The target is a bacterial 3-oxoacyl-(acyl-carrier-protein) reductase.

Target sequence: MDQMVQYMKKLENKVALVTGASKGIGAAIAKKLATEGAAVVVNYGAAQADAEKVVAEIVNNGGKAIAIQADVSKAADVDRLFAEALSRYGSLDVLVNNAGIYEWAPIEAFTEESFHRQFNINVLGLILASKIAVNSFGEKGGSIINIGSVVSSATPAGSAVYTATKSAVDGITRVLSKELGPRNIRVNSINPGVVATEGSRAAGFVGSEFAEAMANETPLRRIGEPDDIAAVAAFLASDDSKWLTGELILASGGLR

Starting nanobody (VHH), numbered sequentially along the chain: EVQLVESGGGLVQAGGFLRLSCELRGSISSNYISAWFRQAPGKEREFVAGMDSKTYYGEFVKGRFTISRDNAKSTVYLQMSSLKPEDTAIYFCARISSRFALSFDAGAAYWGRGTQVTVSS

Modelled complex:
């Protein structure tokens, strides 16, 4: 019984690459996929110590992981990232496009620099990684999981550029699902709501009356945690979701 | 051009009080959230209080600080009482374009230059 359960882990013998995986949602996804049996590439931009901590936690719990530095907005970095991942693990089955940034400004404070920073990472980086992943998946196909945001439906004031990038990710998800379906490559998005992260805890937002108000406006009556998103990512990475492609899954506790 | 100008900071003994003011020079939409943040040396900027139709307080200041506004003067206030040495920081006023921006680590649209508050034991 126990040996059959271990053989039947959802992601046994799969290899996953998670971009922006040193902290928050990305780190939780990396850990969850490893717990489910995957070998995991933990990509990071600048936060090497945090990425190595994620890897150490996975390895200490009996999983497989490595950390690889890459700026996803740079084509050469993305080429190297995938080459190193394939050299280490021999295959790729899952890509999680989690790397992203956000900058908020009213329209009158818009800058071209903020536009390019957000689009280069949130959109171009996602496209660059997806392009190479398609050539890295074997004949059995794969799963691409894009981390979107509730902002593409909630459209909050002050988020014009950020919302534009996440709306683009929504569209790209649907387009690529149609293109890649014949190759048995599924492409789905998880669109998180408000999720407590290390940054929001350090800034004193978590535990404030504002966080309580957001929780009270959420049907499930709490702020999300990274593990709430990671569980959905593990489902979308696994064969349990084999009939889902082109879906934008709002993981927000009902906040819309 | 929009400017936020803080005043009212200074040195005060523990247990004391201060009233900070933030004057808006210029014009912005009335739907912006008025907010106060603080930054102690070596620490990240921390949410203190915010206001739209309701008021919101950070965990460590609830019950001791009160945010209010006077729309005729285009001024937002932070009434600080029962001050502790831990409240020592530079206090910044801000205007935030939406509630979602607050959850993204104080993605404020406009910031003041800050006013120093020092609480001695």
């Amino acid at each position: 019984m126990d040996q059959m359960v271990q053989y039947m882990k959802k992601l046994e013998n799969k290899v996953a690459l998670v971009t922006g995986a040193s902290k928050g949602i990305g780190a939780a996804i990396a850990k969850k996929l490893a717990t489910e049996g995957a070998a995991v590439v933990v990509n990071y931009g600048a936060a090497q110590a945090d990425a190595e901590k994620v890897v150490a936690e996975i390895v200490n719990n009996g999983g497989k992981a490595i950390a690889i530095q890459a700026d996803v907005s740079k084509a050469a970095d993305v080429d190297r990232l995938f080459a190193e991942a394939l050299s280490r693990y021999g295959s790729l089955d899952v890509l999680v496009n989690n790397a992203g940034i956000y900058e908020w400004a009213p329209i009158e404070a818009f800058t071209e620099e903020s536009f390019h920073r957000q689009f280069n990472i949130n959109v171009l980086g996602l496209i660059l990684a997806s392009k190479i992943a398609v050539n890295s998946f074997g004949e059995k196909g794969g799963s691409i999981i894009n981390i979107g945001s509730v902002v593409s439906s909630a459209t909050p004031a002050g988020s014009a550029v950020y919302t534009a990038t996440k709306s683009a990710v929504d569209g790209i998800t649907r387009v690529l699902s149609k293109e890649l379906g014949p190759r048995n490559i599924r492409v789905n998005s998880i669109n998180p709501g408000v999720v407590a992260t290390e940054g929001s805890r350090a800034a004193g937002f978590v535990g404030s009356e504002f966080a309580e108000a957001m929780a009270n406006e959420t049907p499930l009556r709490r702020i999300g945690e990274p593990d709430d998103i990671a569980a959905v990512a593990a489902f979308l990475a696994s064969d349990d979701s084999k009939w889902l492609t082109g879906e934008l899954i709002l993981a927000s506790g009902g906040l819309r | 051009e929009v400017q936020l100008v803080e005043s009212g900071g200074g040195l005060v003994q523990a247990g004391g009080f201060l009233r900070l003011s933030c004057e808006l020079r210029g014009s912005i939409s009335s739907n912006y959230i008025s907010a106060w943040f603080r930054q102690a040396p070596g620490k990240e900027r921390e949410f203190v209080a915010g206001m739209d139709s309701k008021t919101y307080y950070g965990e460590f200041v609830k019950g001791r600080f009160t945010i209010s506004r006077d729309n005729a003067k285009s001024t937002v206030y932070l009434q600080m009482s029962s001050l502790k040495p831990e409240d020592t920081a530079i206090y910044f006023c801000a205007r935030i374009s939406s509630r979602f921006a607050l959850s993204f680590d104080a993605g404020a649209a406009y910031w003041g230059r800050g006013t120093q508050v020092t609480v001695s034991s």

All structures here are computer models, and the binding outcomes are predictions drawn from them rather than measurements.

Applied to the starting design, S98Y with L102N strongly disfavors binding in the prediction. Both substitutions lie in the binder's CDR3, where Ser98 hydrogen-bonds to the backbone of target Ala157 and Leu102 rests against target Phe210. The variant has no reliable modeled pose. Tyrosine may be too large for the serine's place, and asparagine is a polar partner for an aromatic ring, but either could be responsible. The starting design remains the incumbent.

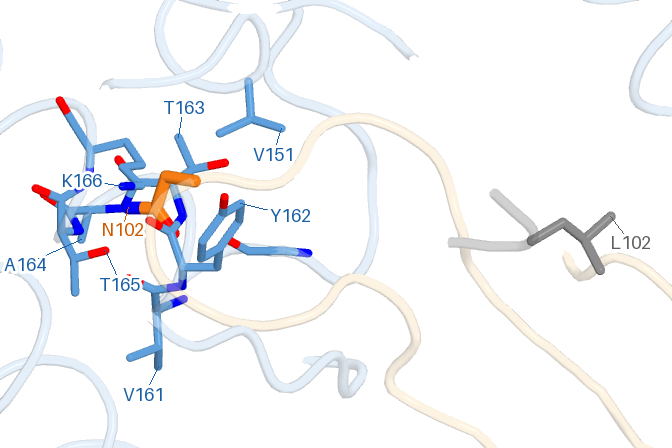
L102N, with the variant overlaid on the earlier pose near target Val151, Tyr162 and Lys166; the old side chain is gray, the new one orange and the target blue. These views use one predicted model apiece and draw its polar contacts as dashes; the text goes by what most predictions agree on, which may be fewer bonds.

If the binder is edited by F100R and A108I, it is predicted to bind much less strongly. In CDR3, Phe100 sits among target Trp104, Val150, Ala154, Pro156 and Leu255, while Ala108 has no consistent contact. The model cannot place the variant with confidence. A charge in that hydrophobic patch is the likelier cause, though the two changes are not separated. Neither is kept.

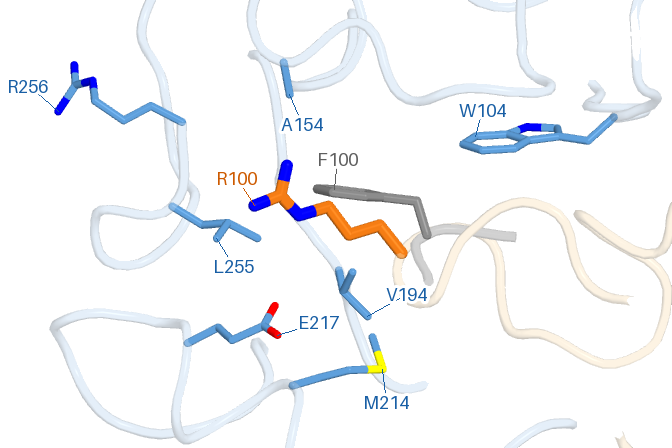
F100R, shown with target Trp104, Ala154, Leu255 and Arg256.

For the Y57W and F100H variant, we'd expect binding to be far weaker than the incumbent's. Binder Tyr57, in CDR2, makes a backbone-to-backbone hydrogen bond with target Glu209, which tryptophan could in principle preserve. Histidine keeps a ring at binder position 100, but a smaller, more polar one that may suit the nonpolar patch poorly. No dependable pose emerges to settle the matter, and both are dropped.

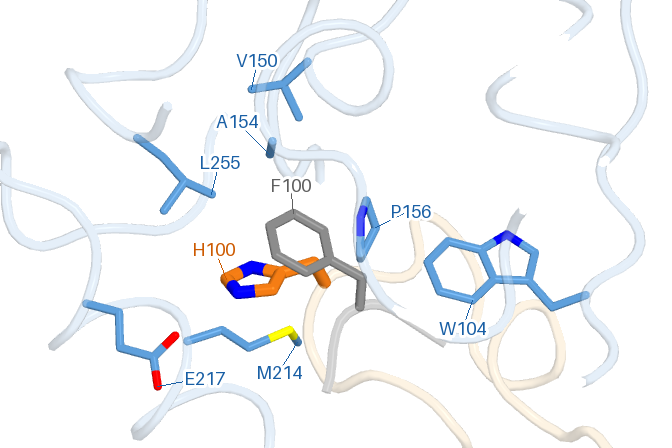
F100H, shown with target Trp104, Val150, Pro156 and Leu255.

If E59D and L102Y are introduced, predicted binding weakens sharply. The binder's CDR2 Glu59 only grazes the target loop from Val206 to Ser208, and aspartate keeps its charge. Suspicion therefore leans toward position 102, where a rigid, hydroxyl-bearing ring replaces the leucine against target Phe210. The variant's placement is too uncertain to confirm this, and the incumbent stands.

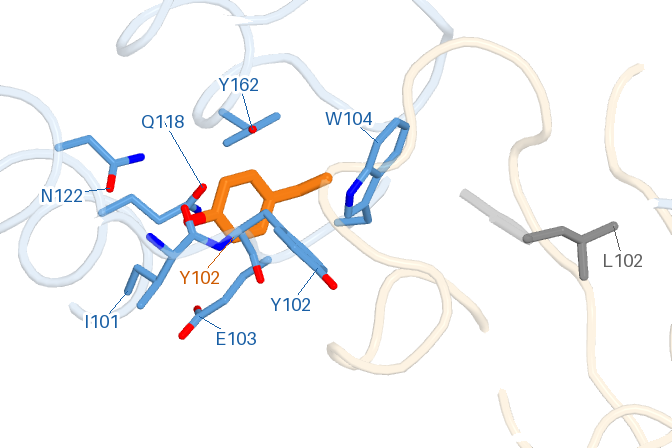
L102Y, overlaid on the earlier pose near target Tyr102, Trp104 and Tyr162.

The predicted binding outlook for E59F with R99E is strongly negative. The binder's CDR3 Arg99 lies against target Phe210 and forms a salt bridge with Glu217 on the same helix. Glutamate would turn that attraction into repulsion, while phenylalanine adds bulk at the lightly engaged position 59. Charge reversal is a plausible explanation, but there is no trustworthy pose to check it against. Both are discarded.

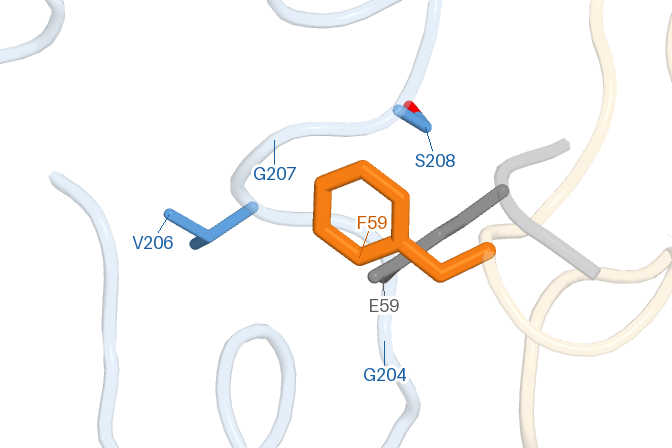
E59F, shown with target Gly204, Val206, Gly207 and Ser208.

Applied to the incumbent, G58L with S98T is predicted to disfavor binding heavily. Binder Gly58, in CDR2, just brushes target Ser208, and leucine there adds bulk and restricts the backbone. Threonine retains the hydroxyl of binder Ser98, but its extra methyl group could disturb the hydrogen bond to target Ala157. The variant finds no settled pose, so the cause stays open and the incumbent is unchanged.

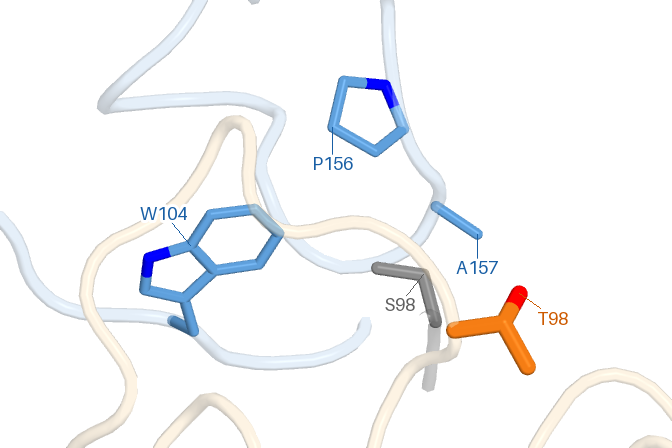
S98T, overlaid on the earlier pose beside target Trp104, Pro156 and Ala157.

If the binder takes A101W, S103E and A108S, it is expected to bind much less strongly. Within CDR3, Ala101 touches target Trp104, Ser103 touches target Val194 and Phe205, and Ala108 has no regular partner. Tryptophan may crowd the first site, and glutamate brings a charge to nonpolar neighbors at the second. The modeled complex is unreliable, and none of the three is retained.

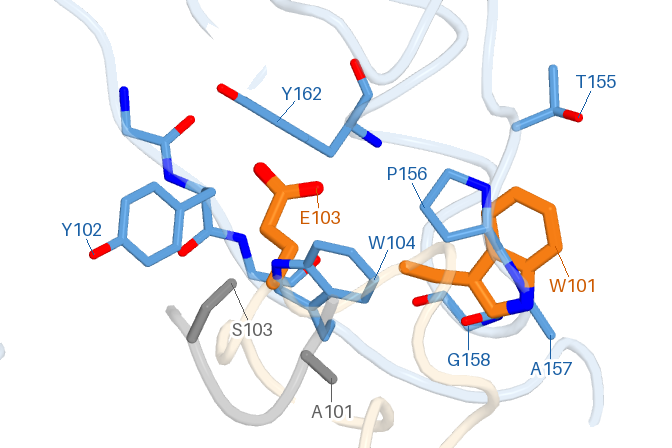
S103E and A101W, overlaid on the earlier pose near target Tyr102, Trp104 and Pro156.

For the S103R variant, we'd expect binding to be weaker than the incumbent's. Here the loss belongs to a single substitution, although the variant again lacks a credible pose. Target Val194 and Phe205, which the binder's serine contacts, offer nothing to offset a charge, so the site probably prefers a neutral side chain. Ser103 stays.

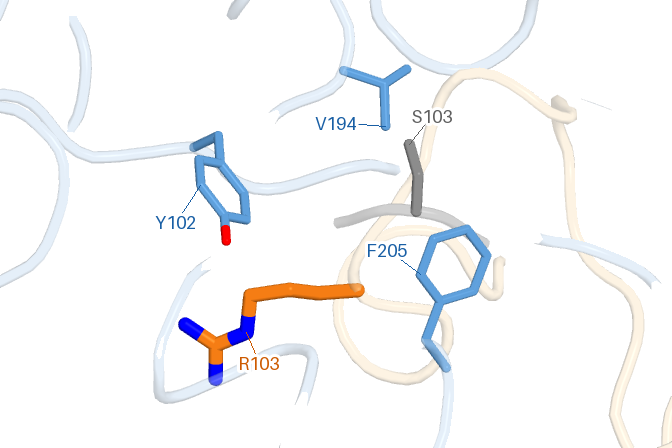
S103R, overlaid on the earlier pose beside target Tyr102, Val194 and Phe205.

If D105W is introduced, predicted binding improves. The binder's CDR3 Asp105 makes only glancing contact with target Tyr102, Gly199, Ser200 and Ala203. Tryptophan instead lies against Ser200 and Ala203, in a short target helix, and Phe205 in the loop that follows. The gain likely comes from covering this surface with a broad ring and removing a charge that has no partner. This variant becomes the incumbent.

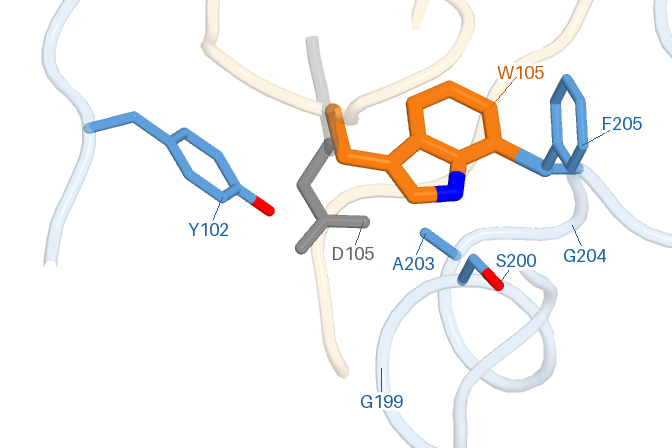
D105W, shown with target Tyr102, Ser200, Ala203 and Phe205.

The modeled binding outlook for E59V with A106M is negative. Binder Val59 skims the target loop much as glutamate does. In CDR3, Ala106 contacts both Tyr102 and Trp104 of the target, whereas methionine keeps only Tyr102. Binder Ser98 also loses its hydrogen bond and packing with target Ala157, and binder Phe100 loses target Trp104. The longer side chain may be displacing CDR3, though valine could contribute. Neither is carried forward.

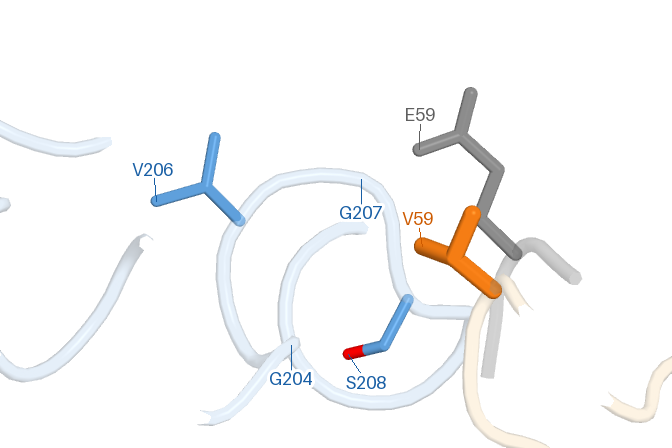
E59V, shown with target Gly204, Val206, Gly207 and Ser208.

Applied to the incumbent, Y57V, R99Y and S103P together strongly disfavor predicted binding. Binder Tyr99 contacts target Phe210 and Met214 but cannot keep the Glu217 salt bridge. Binder Pro103 leaves target Val194 and Phe205 and scarcely reaches Ser200, while Val57 loses one hydrogen bond to target Glu209.

Elsewhere, the binder's Phe104 loses a backbone hydrogen bond to target Tyr102, its Ser98 stops packing against Ala157, and its Lys62 switches salt bridges from Glu209 to Glu212. The missing Glu217 pairing and a proline-distorted CDR3 are both plausible causes. All three substitutions are dropped.

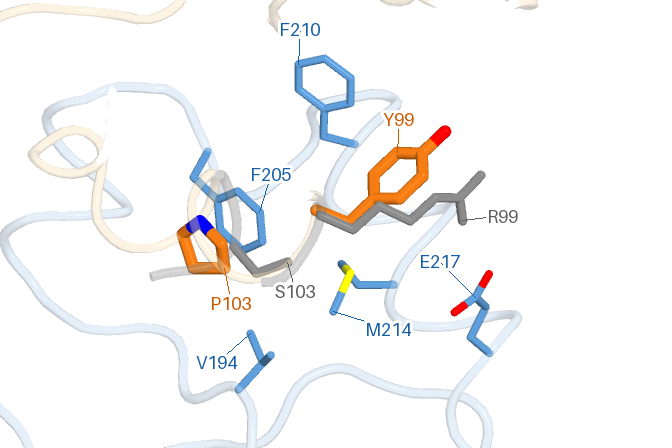
R99Y and S103P, shown with target Val194, Phe205, Phe210, Met214 and Glu217.

If the binder is edited by S103E and W105D, it is predicted to bind far less strongly. This step gives up the tryptophan's contacts with target Ser200, Ala203 and Phe205 and puts two negative charges near a largely nonpolar surface. No convincing pose results. The reversion undoes a known predicted gain, so the glutamate's share of the loss is unclear. The incumbent keeps Ser103 and Trp105.

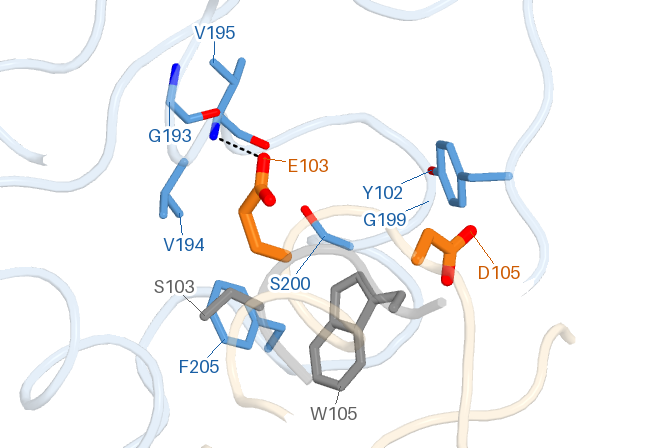
S103E and W105D, shown with target Tyr102, Val194, Ser200 and Phe205.

For the F100W, L102I and S103W variant, we'd expect binding to be stronger than the incumbent's. Binder Trp100 keeps the phenylalanine's partners and adds target Val150 and Arg256. Binder Ile102 touches target Phe205 as well as Phe210, and Trp103 reaches beyond Val194 and Phe205 to Met214, Glu217 and Leu255. Binder Arg99 loses contact with target Phe210, as does binder Ala106 with target Tyr102.

Wider hydrophobic coverage probably outweighs those losses, though no one substitution can take the credit. Position 103 evidently has room for bulk, which suggests that size was not arginine's problem. All three enter the incumbent.

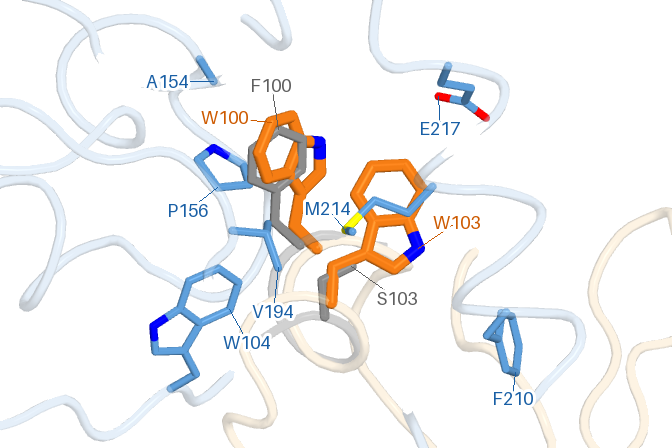
F100W and S103W, shown with target Trp104, Pro156, Val194, Phe210 and Met214.

If S97V and F104M are introduced, binding is expected to improve. In CDR3, valine packs against target Ala157 and Gly158, which serine hardly reaches. Methionine keeps the phenylalanine's backbone hydrogen bond to target Tyr102 and its contacts with Trp104 and Val194, but gives up Val150 and Val151.

Binder Trp105 gains a backbone hydrogen bond to target Tyr102, binder Ala106 regains that residue, and Ile33 in CDR1 meets target Phe210. A flexible methionine may let the loop settle more closely, or the valine may supply the gain. Both are kept.

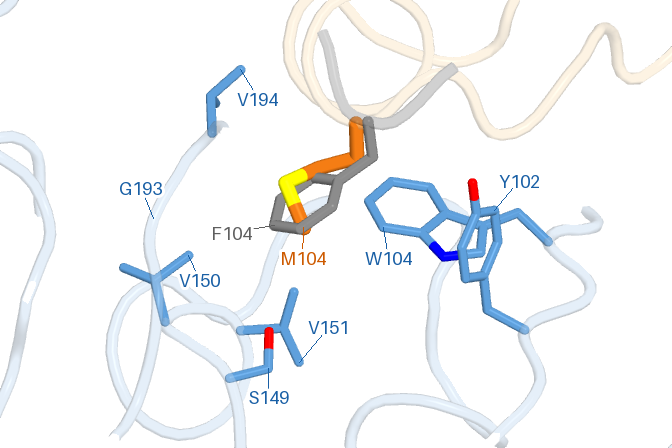
F104M, shown with target Tyr102, Trp104, Val150, Val151 and Val194.

The predicted binding outlook for I33Y, M104L and A106L is strongly negative. Binder Tyr33 loses the isoleucine's contact with target Phe210. Binder Leu104 holds on to target Trp104 but loses Val194 and the hydrogen bond to Tyr102, perhaps because its branched shape fits less well. Binder Leu106 has the same partners as alanine, so its contacts do not explain the decline. The incumbent is retained.

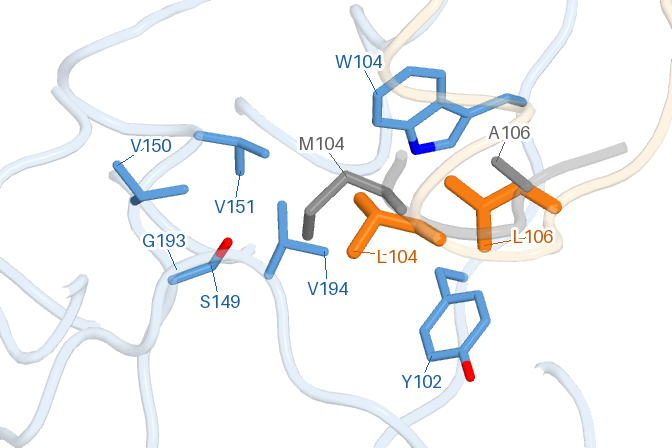
M104L and A106L, shown with target Tyr102, Trp104, Val150 and Val194.

Applied to the incumbent, Y57S with W103L favors binding in the prediction. Binder Ser57 gives up packing against target Glu209 but preserves the backbone hydrogen bonds, and binder Lys62 loses its salt bridge to that residue. Binder Leu103 keeps target Met214 and trades Val194, Glu217 and Leu255 for Phe210.

Binder Phe47 now reaches target Phe205, and binder Glu59 gains packing and a backbone hydrogen bond with target Gly204. The smaller side chains may let the framework and CDR2 sit closer to this loop, although their effects are not separated. Both are carried forward.

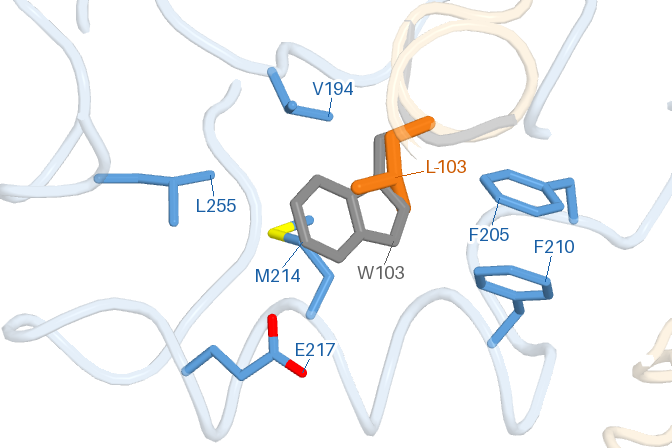
W103L, shown with target Val194, Phe205, Phe210 and Met214.

The best design overall carries Y57S, S97V, F100W, L102I, S103L, F104M and D105W. Its interface is modeled with confidence, and it is predicted to bind far better than the starting nanobody.

Final sequence: EVQLVESGGGLVQAGGFLRLSCELRGSISSNYISAWFRQAPGKEREFVAGMDSKTYSGEFVKGRFTISRDNAKSTVYLQMSSLKPEDTAIYFCARIVSRWAILMWAGAAYWGRGTQVTVSS

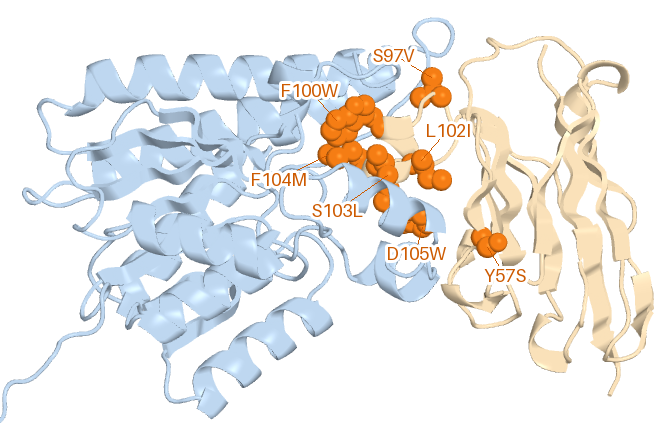
The whole final complex, with the target pale blue, the binder pale orange and the side chains that differ from the start as orange spheres.

The predictions favor a hydrophobic CDR3 on this target. Binder position 100 suits a large aromatic against target Trp104, Val150, Ala154, Pro156 and Leu255. Position 102 suits an aliphatic residue beside target Phe205 and Phe210, position 103 leucine or tryptophan reaching Met214, and position 104 methionine against Trp104 and Val194. Tryptophan at binder position 105, covering target Ser200, Ala203 and Phe205, is the one gain traced to a single substitution.

Around this core, the best models use valine at 97 and keep alanine at 101 and 106. They also retain polar anchors: binder Ser98 to target Ala157, Arg99 to Glu217, and backbone hydrogen bonds from binder positions 47, 57, 59, 104 and 105 to target Ala203, Glu209, Gly204 and, for the last two, Tyr102.

The predictions argue against charge at binder positions 100, 103 and 105, histidine at 100, asparagine or tyrosine at 102, proline at 103, leucine at 104, added bulk at 101 or 106, and replacing Ser98 or Arg99. Most of these warnings come from combined substitutions and are tentative; only those on Arg103 and Asp105 rest on single changes.